# Two helices on a pentapeptide-repeat protein: a guided tour of the interface

## The two chains

The target is a pentapeptide repeat-containing protein from Nocardia abscessus, possibly one domain of a longer chain. Proteins of this family coil their short repeats into a regular, ladder-like helix of strands.

Target sequence: DVMLSHADFTRANLTTVNLTRAFIPHANLTDADLTGANLTETYLGAANLTGAKLIGADLTGADLRAANLTRTDLTRITYDLTTQWPDGFTPP

The binder is a 75-residue minibinder whose two helices do the contacting.

Starting binder sequence: SREERIRIAARALIRWAEHLGELVERFAELIRELISGEGEDREEILEEAEETAEMIEYVQDIMRRIVELLRELIQ

This is the structural model for those sequences.
Amino acid sequence: DVMLSHADFTRANLTTVNLTRAFIPHANLTDADLTGANLTETYLGAANLTGAKLIGADLTGADLRAANLTRTDLTRITYDLTTQWPDGFTPP
Amino acid sequence: SREERIRIAARALIRWAEHLGELVERFAELIRELISGEGEDREEILEEAEETAEMIEYVQDIMRRIVELLRELIQ
């Protein structure tokens, strides 16, 4: 288990990273590339994912409550009913 | 189906409960280190314990929301 509160990942290349069960609340992931990332059961509460690429990422069980998903690319993500989304967000 | 959704939520709840158990054990480990240790490492141990307690709170909240989901699915 890794606690990375308020981490700055702006424009980071995190393609195919395995962040299973990581704790990264309030992280800045603006314009980050998370293509193919394993984000299963990852806590991303209040994270800023503006403009991030999550193409093909696995969000099963992830918690994205209060996250900013403006212009986030969610093409071909995997998720299930336990994935938690920001209020008012319609999952793809 | 409703039954499939119930099974998915319940299995997820079990996995989160197992994760909670791991965090609680880690927390106890840190407290035992605090008791047996002396000197300057104590502040670092307490900092990690505080982070572990925070993780425990997040997992508990996630579990409560899955229980709420199960309640809605079961009626």

Everything here, structures and outcomes alike, is computed; nothing has been measured in an assay.

## The site

The binder sits on loops of the target. In the starting model, helix 1 of the binder brings Arg5 and Ile8 to target Leu81, Arg15 and Trp16 to target Glu41, and His19 and Glu22 to target Asp1 and Arg21. Helix 2 lays Glu51, Glu54, Met55 and Tyr58 near target Met3 and Phe23, pairs Asp61 with target Arg65, and ends with Leu69 on target Leu81.

The site is therefore mixed: greasy spots (Met3, Phe23, Leu81) set among charges of both signs. Each design below is compared with the incumbent, the best design so far. Try to guess each answer before reading it.

## Helix 1 beside Glu41 and Leu81

Q: How does W16F, on helix 1, compare with the incumbent in predicted affinity?

A: It falls far short, so the starting design remains the incumbent. Trp16 rests against target Glu41. With Phe16 the model finds no dependable binding arrangement, so no new contacts can be read. Phe is smaller but still aromatic, and the contacts alone do not explain so large a predicted drop.

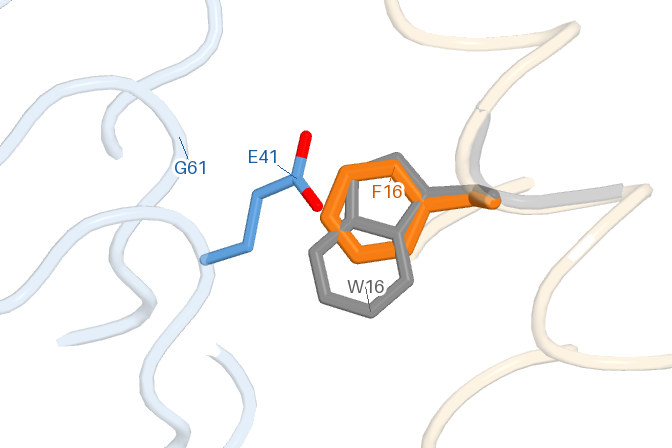
Close-up of W16F laid onto the earlier design's pose, with the old side chain in gray, the new one in orange, and target Glu41 and Gly61 in blue. Dashes in these pictures mark polar contacts in a single prediction; the description keeps to bonds found in a majority of the models.

Q: Does I8M, one helix turn or so from the N-terminal end of the site, leave the binder binding better or worse?

A: Much worse, by prediction, and the incumbent stays. Ile8 sits on target Leu81; with Met8 the modelled complex is no longer trustworthy. Both side chains are hydrophobic, so the likely issue is shape: Met is longer and more flexible. That is an inference.

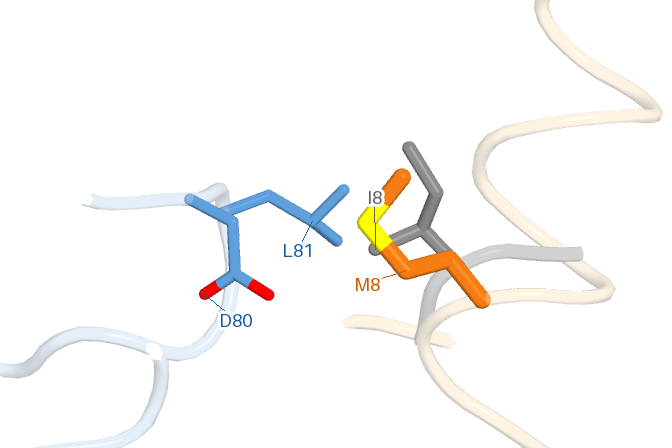
Close-up of I8M with target Asp80 and Leu81.

## Charged and polar positions along both helices

Q: Is the set R15E, H19N and L73Y, two swaps on helix 1 and one on helix 2, a gain in affinity?

A: No, predicted affinity drops sharply, and the incumbent stays. Arg15 forms a salt bridge with target Glu41, His19 hydrogen-bonds target Asp1 and also touches Arg21, and Leu73 only grazes Leu81. No reliable pose replaces these. R15E would set negative against negative at Glu41, a plausible contributor, but the three swaps cannot be separated.

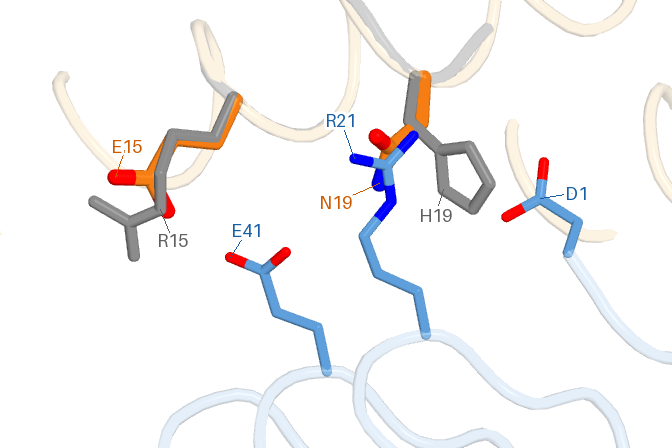
Close-up of H19N and R15E laid onto the earlier design's pose, with target Asp1, Arg21 and Glu41.

Q: What is the expected effect of E54D, D61S and L73D, all on helix 2?

A: It is expected to diminish binding strongly; the incumbent stays. Glu54 touches target Met3, Asp61 makes a salt bridge with target Arg65, and Leu73 sits at the fringe of Leu81. The variant has no dependable pose. D61S removes the charge that pairs with Arg65, which may hurt, though the blame cannot be divided among the three.

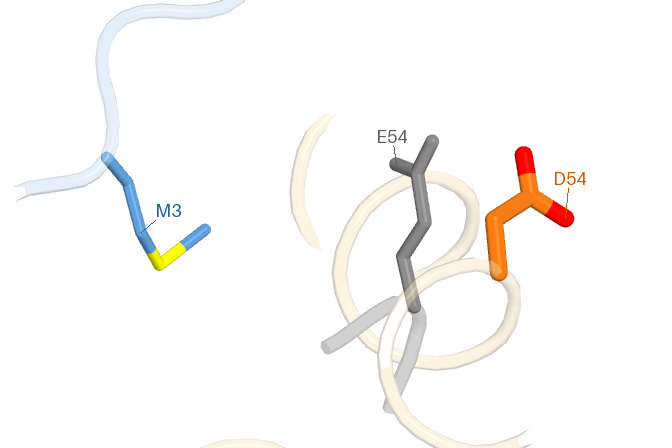
Close-up of E54D with target Met3.

Q: How does the set H19R, E48K and I62R, one swap on helix 1 and two on helix 2, compare with the incumbent?

A: It outperforms the incumbent in predicted affinity and takes its place. Arg19 makes a salt bridge with target Asp1, and its side chain hydrogen-bonds the backbone of target Arg21 and Glu41. Arg62, replacing an Ile with only marginal contacts, hydrogen-bonds the backbone of target Gly61 and Thr82. Tyr58 gains target Asp63 but leaves Pro25. Lys48 makes no steady contact. The new polar contacts plausibly outweigh the nearby like charges at target Arg21 and Arg65, but the swaps arrive together.

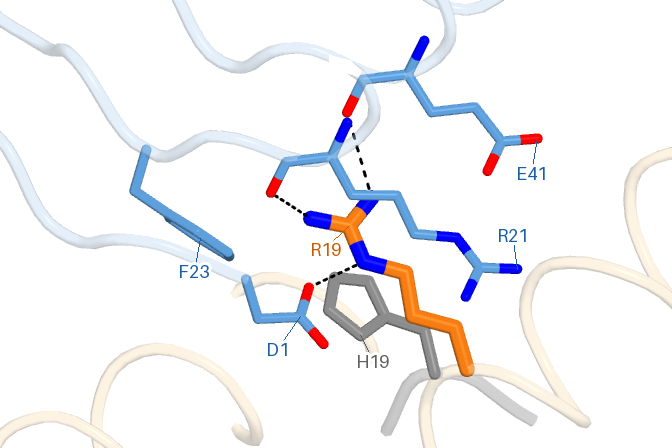
Close-up of H19R with target Asp1, Arg21, Phe23 and Glu41.

## The Met3 corner and the Glu41 edge

Q: Does E51L, on helix 2, leave the binder binding better or worse?

A: Worse, by prediction, so the incumbent stays. Leu51 still touches target Met3, as Glu51 does. Elsewhere, Ile8 loses target Asp80, while Leu23 and Met55 both lose target Asp1. A hydrophobic residue suits Met3 on paper, so those lost neighbors may be what costs the design.

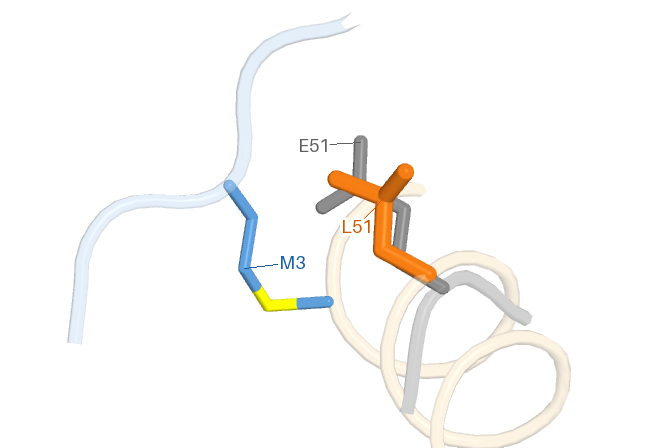
Close-up of E51L with target Met3.

Q: Is W16F, now made in the newer incumbent, a gain in affinity?

A: Yes, predicted affinity improves, and this design becomes the incumbent. Phe16 keeps the contact with target Glu41 that Trp16 has, and nearby Ala12 picks up target Thr82. The same swap scores far worse in the starting design, so its value appears to depend on the surrounding residues. The contacts do not show why.

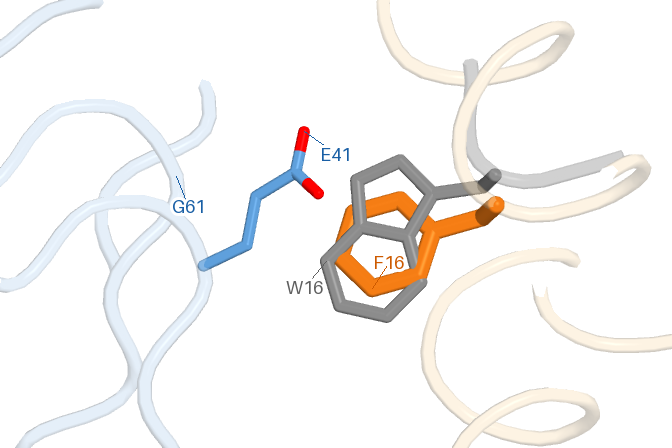
Close-up of W16F with target Glu41 and Gly61.

Q: What is the expected effect of L23A, E51L and M63I, the first on helix 1 and the others on helix 2?

A: It is expected to enhance binding, and the design becomes the incumbent. Leu51 now reaches both target Met3 and Phe23, whereas Glu51 touches Met3 alone. Ala23 gives up Leu23's contact with target Asp1, and residue 63 has no steady contact either way. There are costs: Arg19 loses its salt bridge with Asp1, and Tyr58 its hydrogen bond to Asp63. Greasy contact at Met3 and Phe23 may compensate, but E51L alone is predicted to hurt in an earlier incumbent, so the credit belongs to the set.

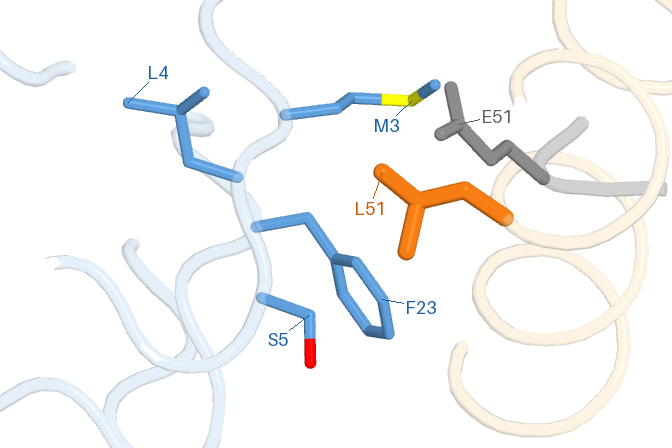
Close-up of E51L with target Met3, Leu4, Ser5 and Phe23.

## The Phe23 side and the Glu41 side

Q: How does the set E38A, E54S and E72R compare with the incumbent? Residue 38 is in the loop, the other two on helix 2.

A: It matches the incumbent closely in predicted affinity, and the incumbent stays. Residues 38 and 72 have no steady target contact before or after. Ser54 keeps Glu54's contact with target Phe23, so the charge there seems dispensable.

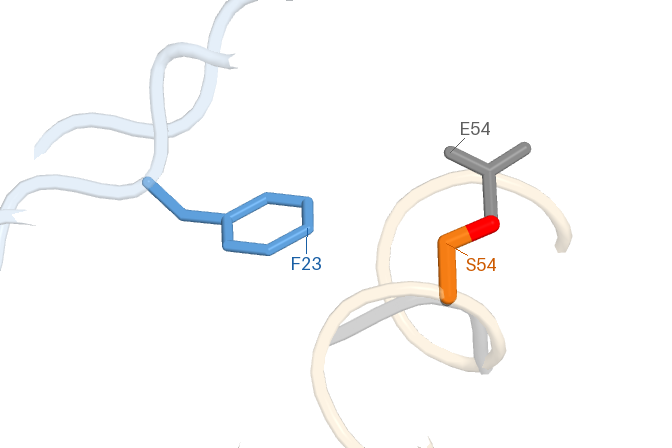
Close-up of E54S with target Phe23.

Q: Does F16H, on helix 1, leave the binder binding better or worse?

A: Much worse, by prediction; the incumbent stays. Phe16 lightly touches target Glu41 and Gly61, and His16 keeps only a light touch on Glu41. His is more polar than Phe, which may suit this spot poorly, yet such slim contacts do not fully account for the size of the drop.

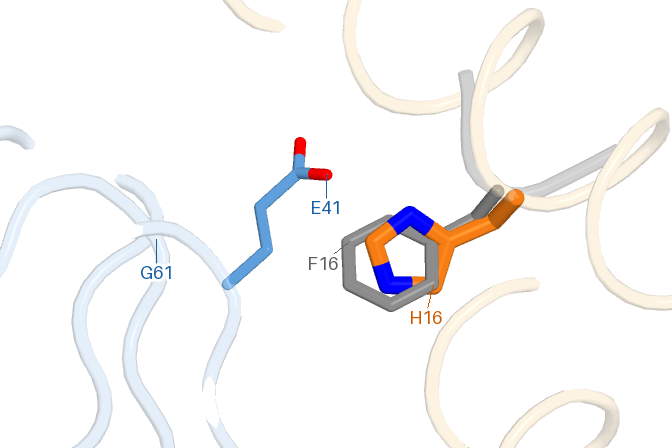
Close-up of F16H with target Glu41 and Gly61.

## Around Tyr58: Phe23, Tyr43 and Asp63

Q: Is the set R5I, R15N and Y58E, two swaps on helix 1 and one on helix 2, a gain in affinity?

A: No, it sharply reduces predicted affinity, and the incumbent stays. Arg5 covers target Leu81, Arg15 pairs with target Glu41, and Tyr58 touches target Phe23, Tyr43 and Asp63. The variant has no pose worth reading. Y58E places a negative charge near Asp63, a likely but unproven part of the trouble.

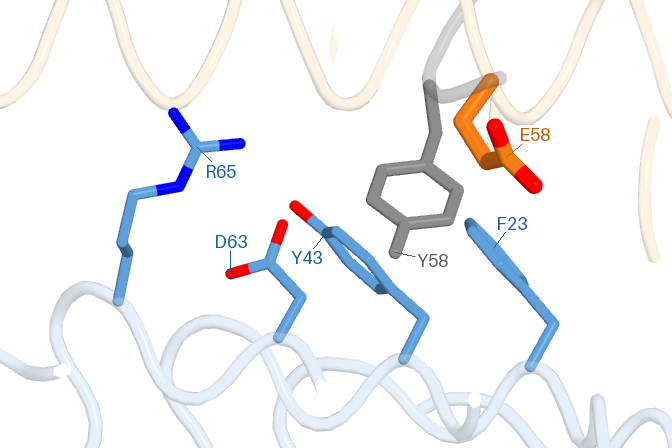
Close-up of Y58E with target Phe23, Tyr43, Asp63 and Arg65.

Q: What is the expected effect of A12V, R19A and Y58I, two swaps on helix 1 and one on helix 2?

A: It is expected to diminish binding strongly; the incumbent stays. Ala12 only skims target Thr82, but Arg19 hydrogen-bonds the backbone of Arg21 and Glu41, and Tyr58 has its three target neighbors. Again the model gives no reliable pose. R19A removes every polar contact that side chain can make, a probable loss, though Y58I may matter as much.

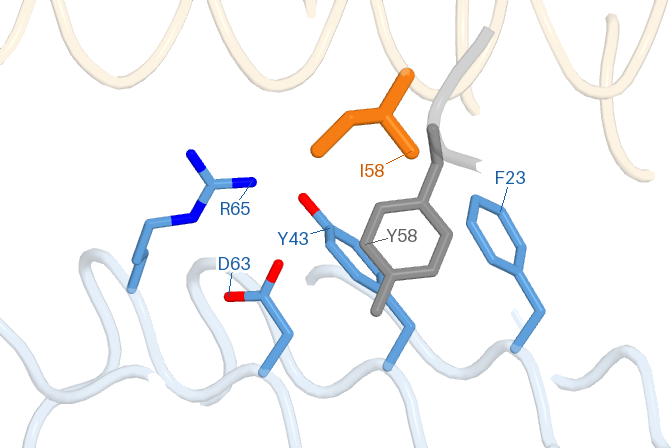
Close-up of Y58I with target Phe23, Tyr43, Asp63 and Arg65.

## The Gly61 and Thr82 loops, and the Arg21 patch

Q: How does R62Q, on helix 2, compare with the incumbent in predicted affinity?

A: It falls far short, and the incumbent stays. Arg62 hydrogen-bonds the backbone of target Gly61 and Thr82; Gln62 gives these up for a hydrogen bond to target Gln84. Tyr58 gains a hydrogen bond to Asp63, while the binder's Arg65 loses its contact with the target's Arg65. As a single swap, this points to Arg62 itself, whose longer side chain probably reaches what Gln cannot.

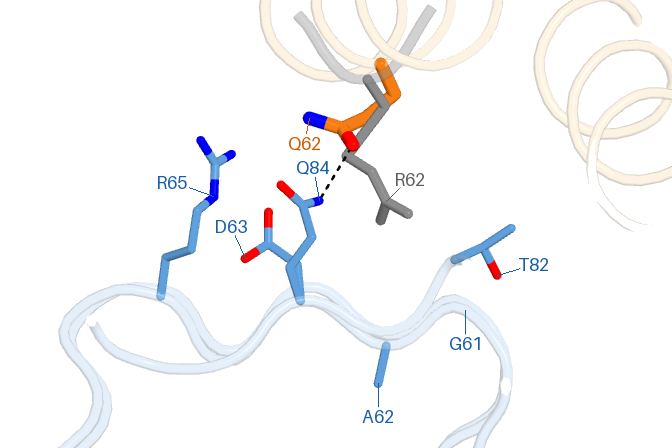
Close-up of R62Q with target Gly61, Ala62, Asp63, Arg65, Thr82 and Gln84.

Q: Does the set R19H, M55Y and Y58S, one swap on helix 1 and two on helix 2, leave the binder binding better or worse?

A: Much worse, by prediction; the incumbent stays. His19 still hydrogen-bonds target Arg21 and Glu41, and Tyr55 still covers Met3 and Phe23. Ser58, however, keeps only Tyr43, losing Phe23 and Asp63. The loss of a large aromatic side chain is the most visible change, though the swaps are not separated.

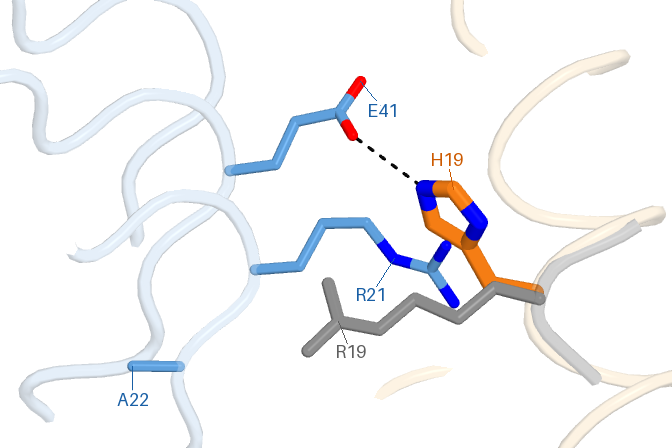
Close-up of R19H with target Arg21, Ala22 and Glu41.

## Further along helix 2

Q: Is E54S, made alone, a gain in affinity?

A: No, predicted affinity is essentially unchanged, and the incumbent stays. Ser54 touches target Phe23 just as Glu54 does, and the binder's Arg26 gains target Met3. The contact evidently does not need a negative charge.

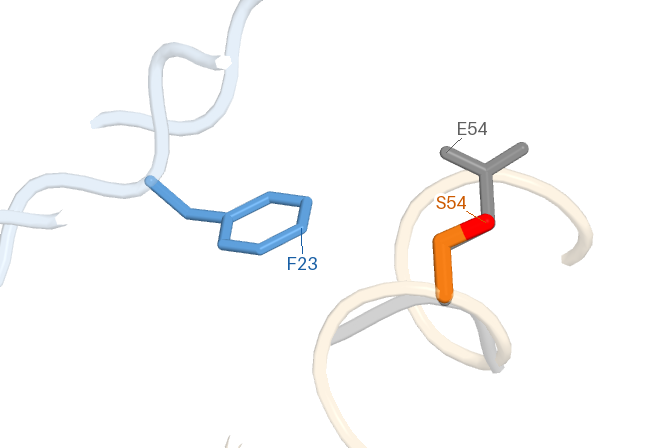
Close-up of E54S with target Phe23.

Q: What is the expected effect of Q60K?

A: It is expected to have no real effect; the incumbent stays. Neither Gln60 nor Lys60 has a steady target contact, which fits the result.

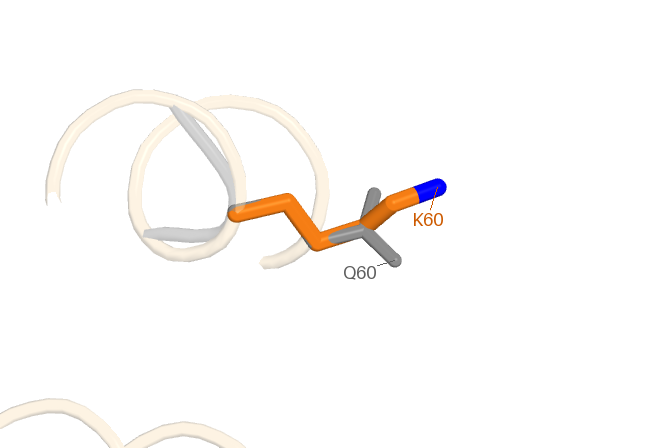
Close-up of Q60K, with no target residue close enough to be drawn.

Q: How does I66L compare with the incumbent?

A: It matches the incumbent closely in predicted affinity, and the incumbent stays. Ile66 has no steady target contact, and Leu66 merely brushes target Thr82. Arg62 gains a salt bridge with target Asp63, yet the prediction hardly moves.

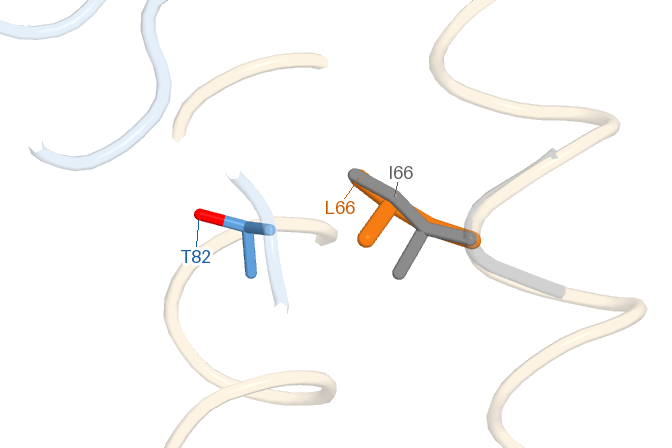
Close-up of I66L with target Thr82.

## The whole interface

The overall best is the design that brings in L23A, E51L and M63I on top of H19R, E48K, I62R and W16F. It is predicted to bind far better than the starting design.

Final binder sequence: SREERIRIAARALIRFAERLGEAVERFAELIRELISGEGEDREEILEKAELTAEMIEYVQDRIRRIVELLRELIQ

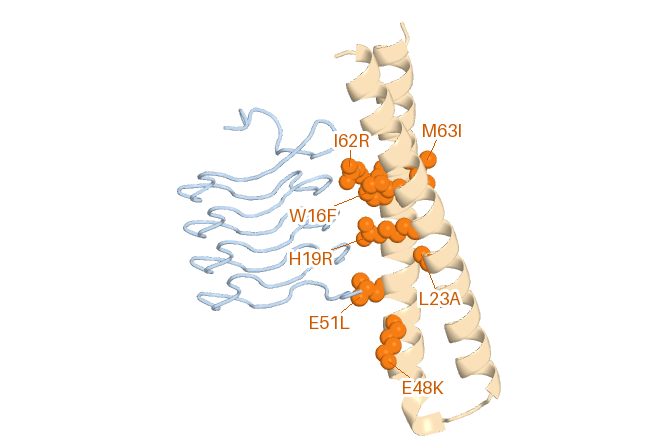
The whole final complex, with the target in pale blue, the binder in pale orange, and the side chains that differ from the start as orange spheres.

## What this target wants from a binder

The predictions favor a long, positive side chain at binder position 62, where Arg reaches the backbone of target Gly61 and Thr82; Gln, tried alone, is far weaker. Arg19 plays a similar part at target Arg21 and Glu41, but its swaps always come in company, so its own share is uncertain.

At position 8, facing Leu81, the predictions favor Ile over Met. At position 16, Phe is favored over His, while the choice between Phe and Trp depends on the rest of the binder. Leu51 is worth pairing with suitable neighbors beside Met3 and Phe23, since it helps in one set and hurts alone.

Tyr58 is best kept: Glu, Ile and Ser each appear only in sets that fare far worse. The same caution covers Arg15 opposite Glu41 and Asp61 opposite Arg65, where opposite charges pair. Positions 54, 60 and 66 look freer, accepting Ser, Lys and Leu respectively with little predicted change.

What to avoid, then, is giving up Arg62's reach, putting a polar His at position 16, or placing negative charge near target Glu41 or Asp63, the last still an inference from combined swaps.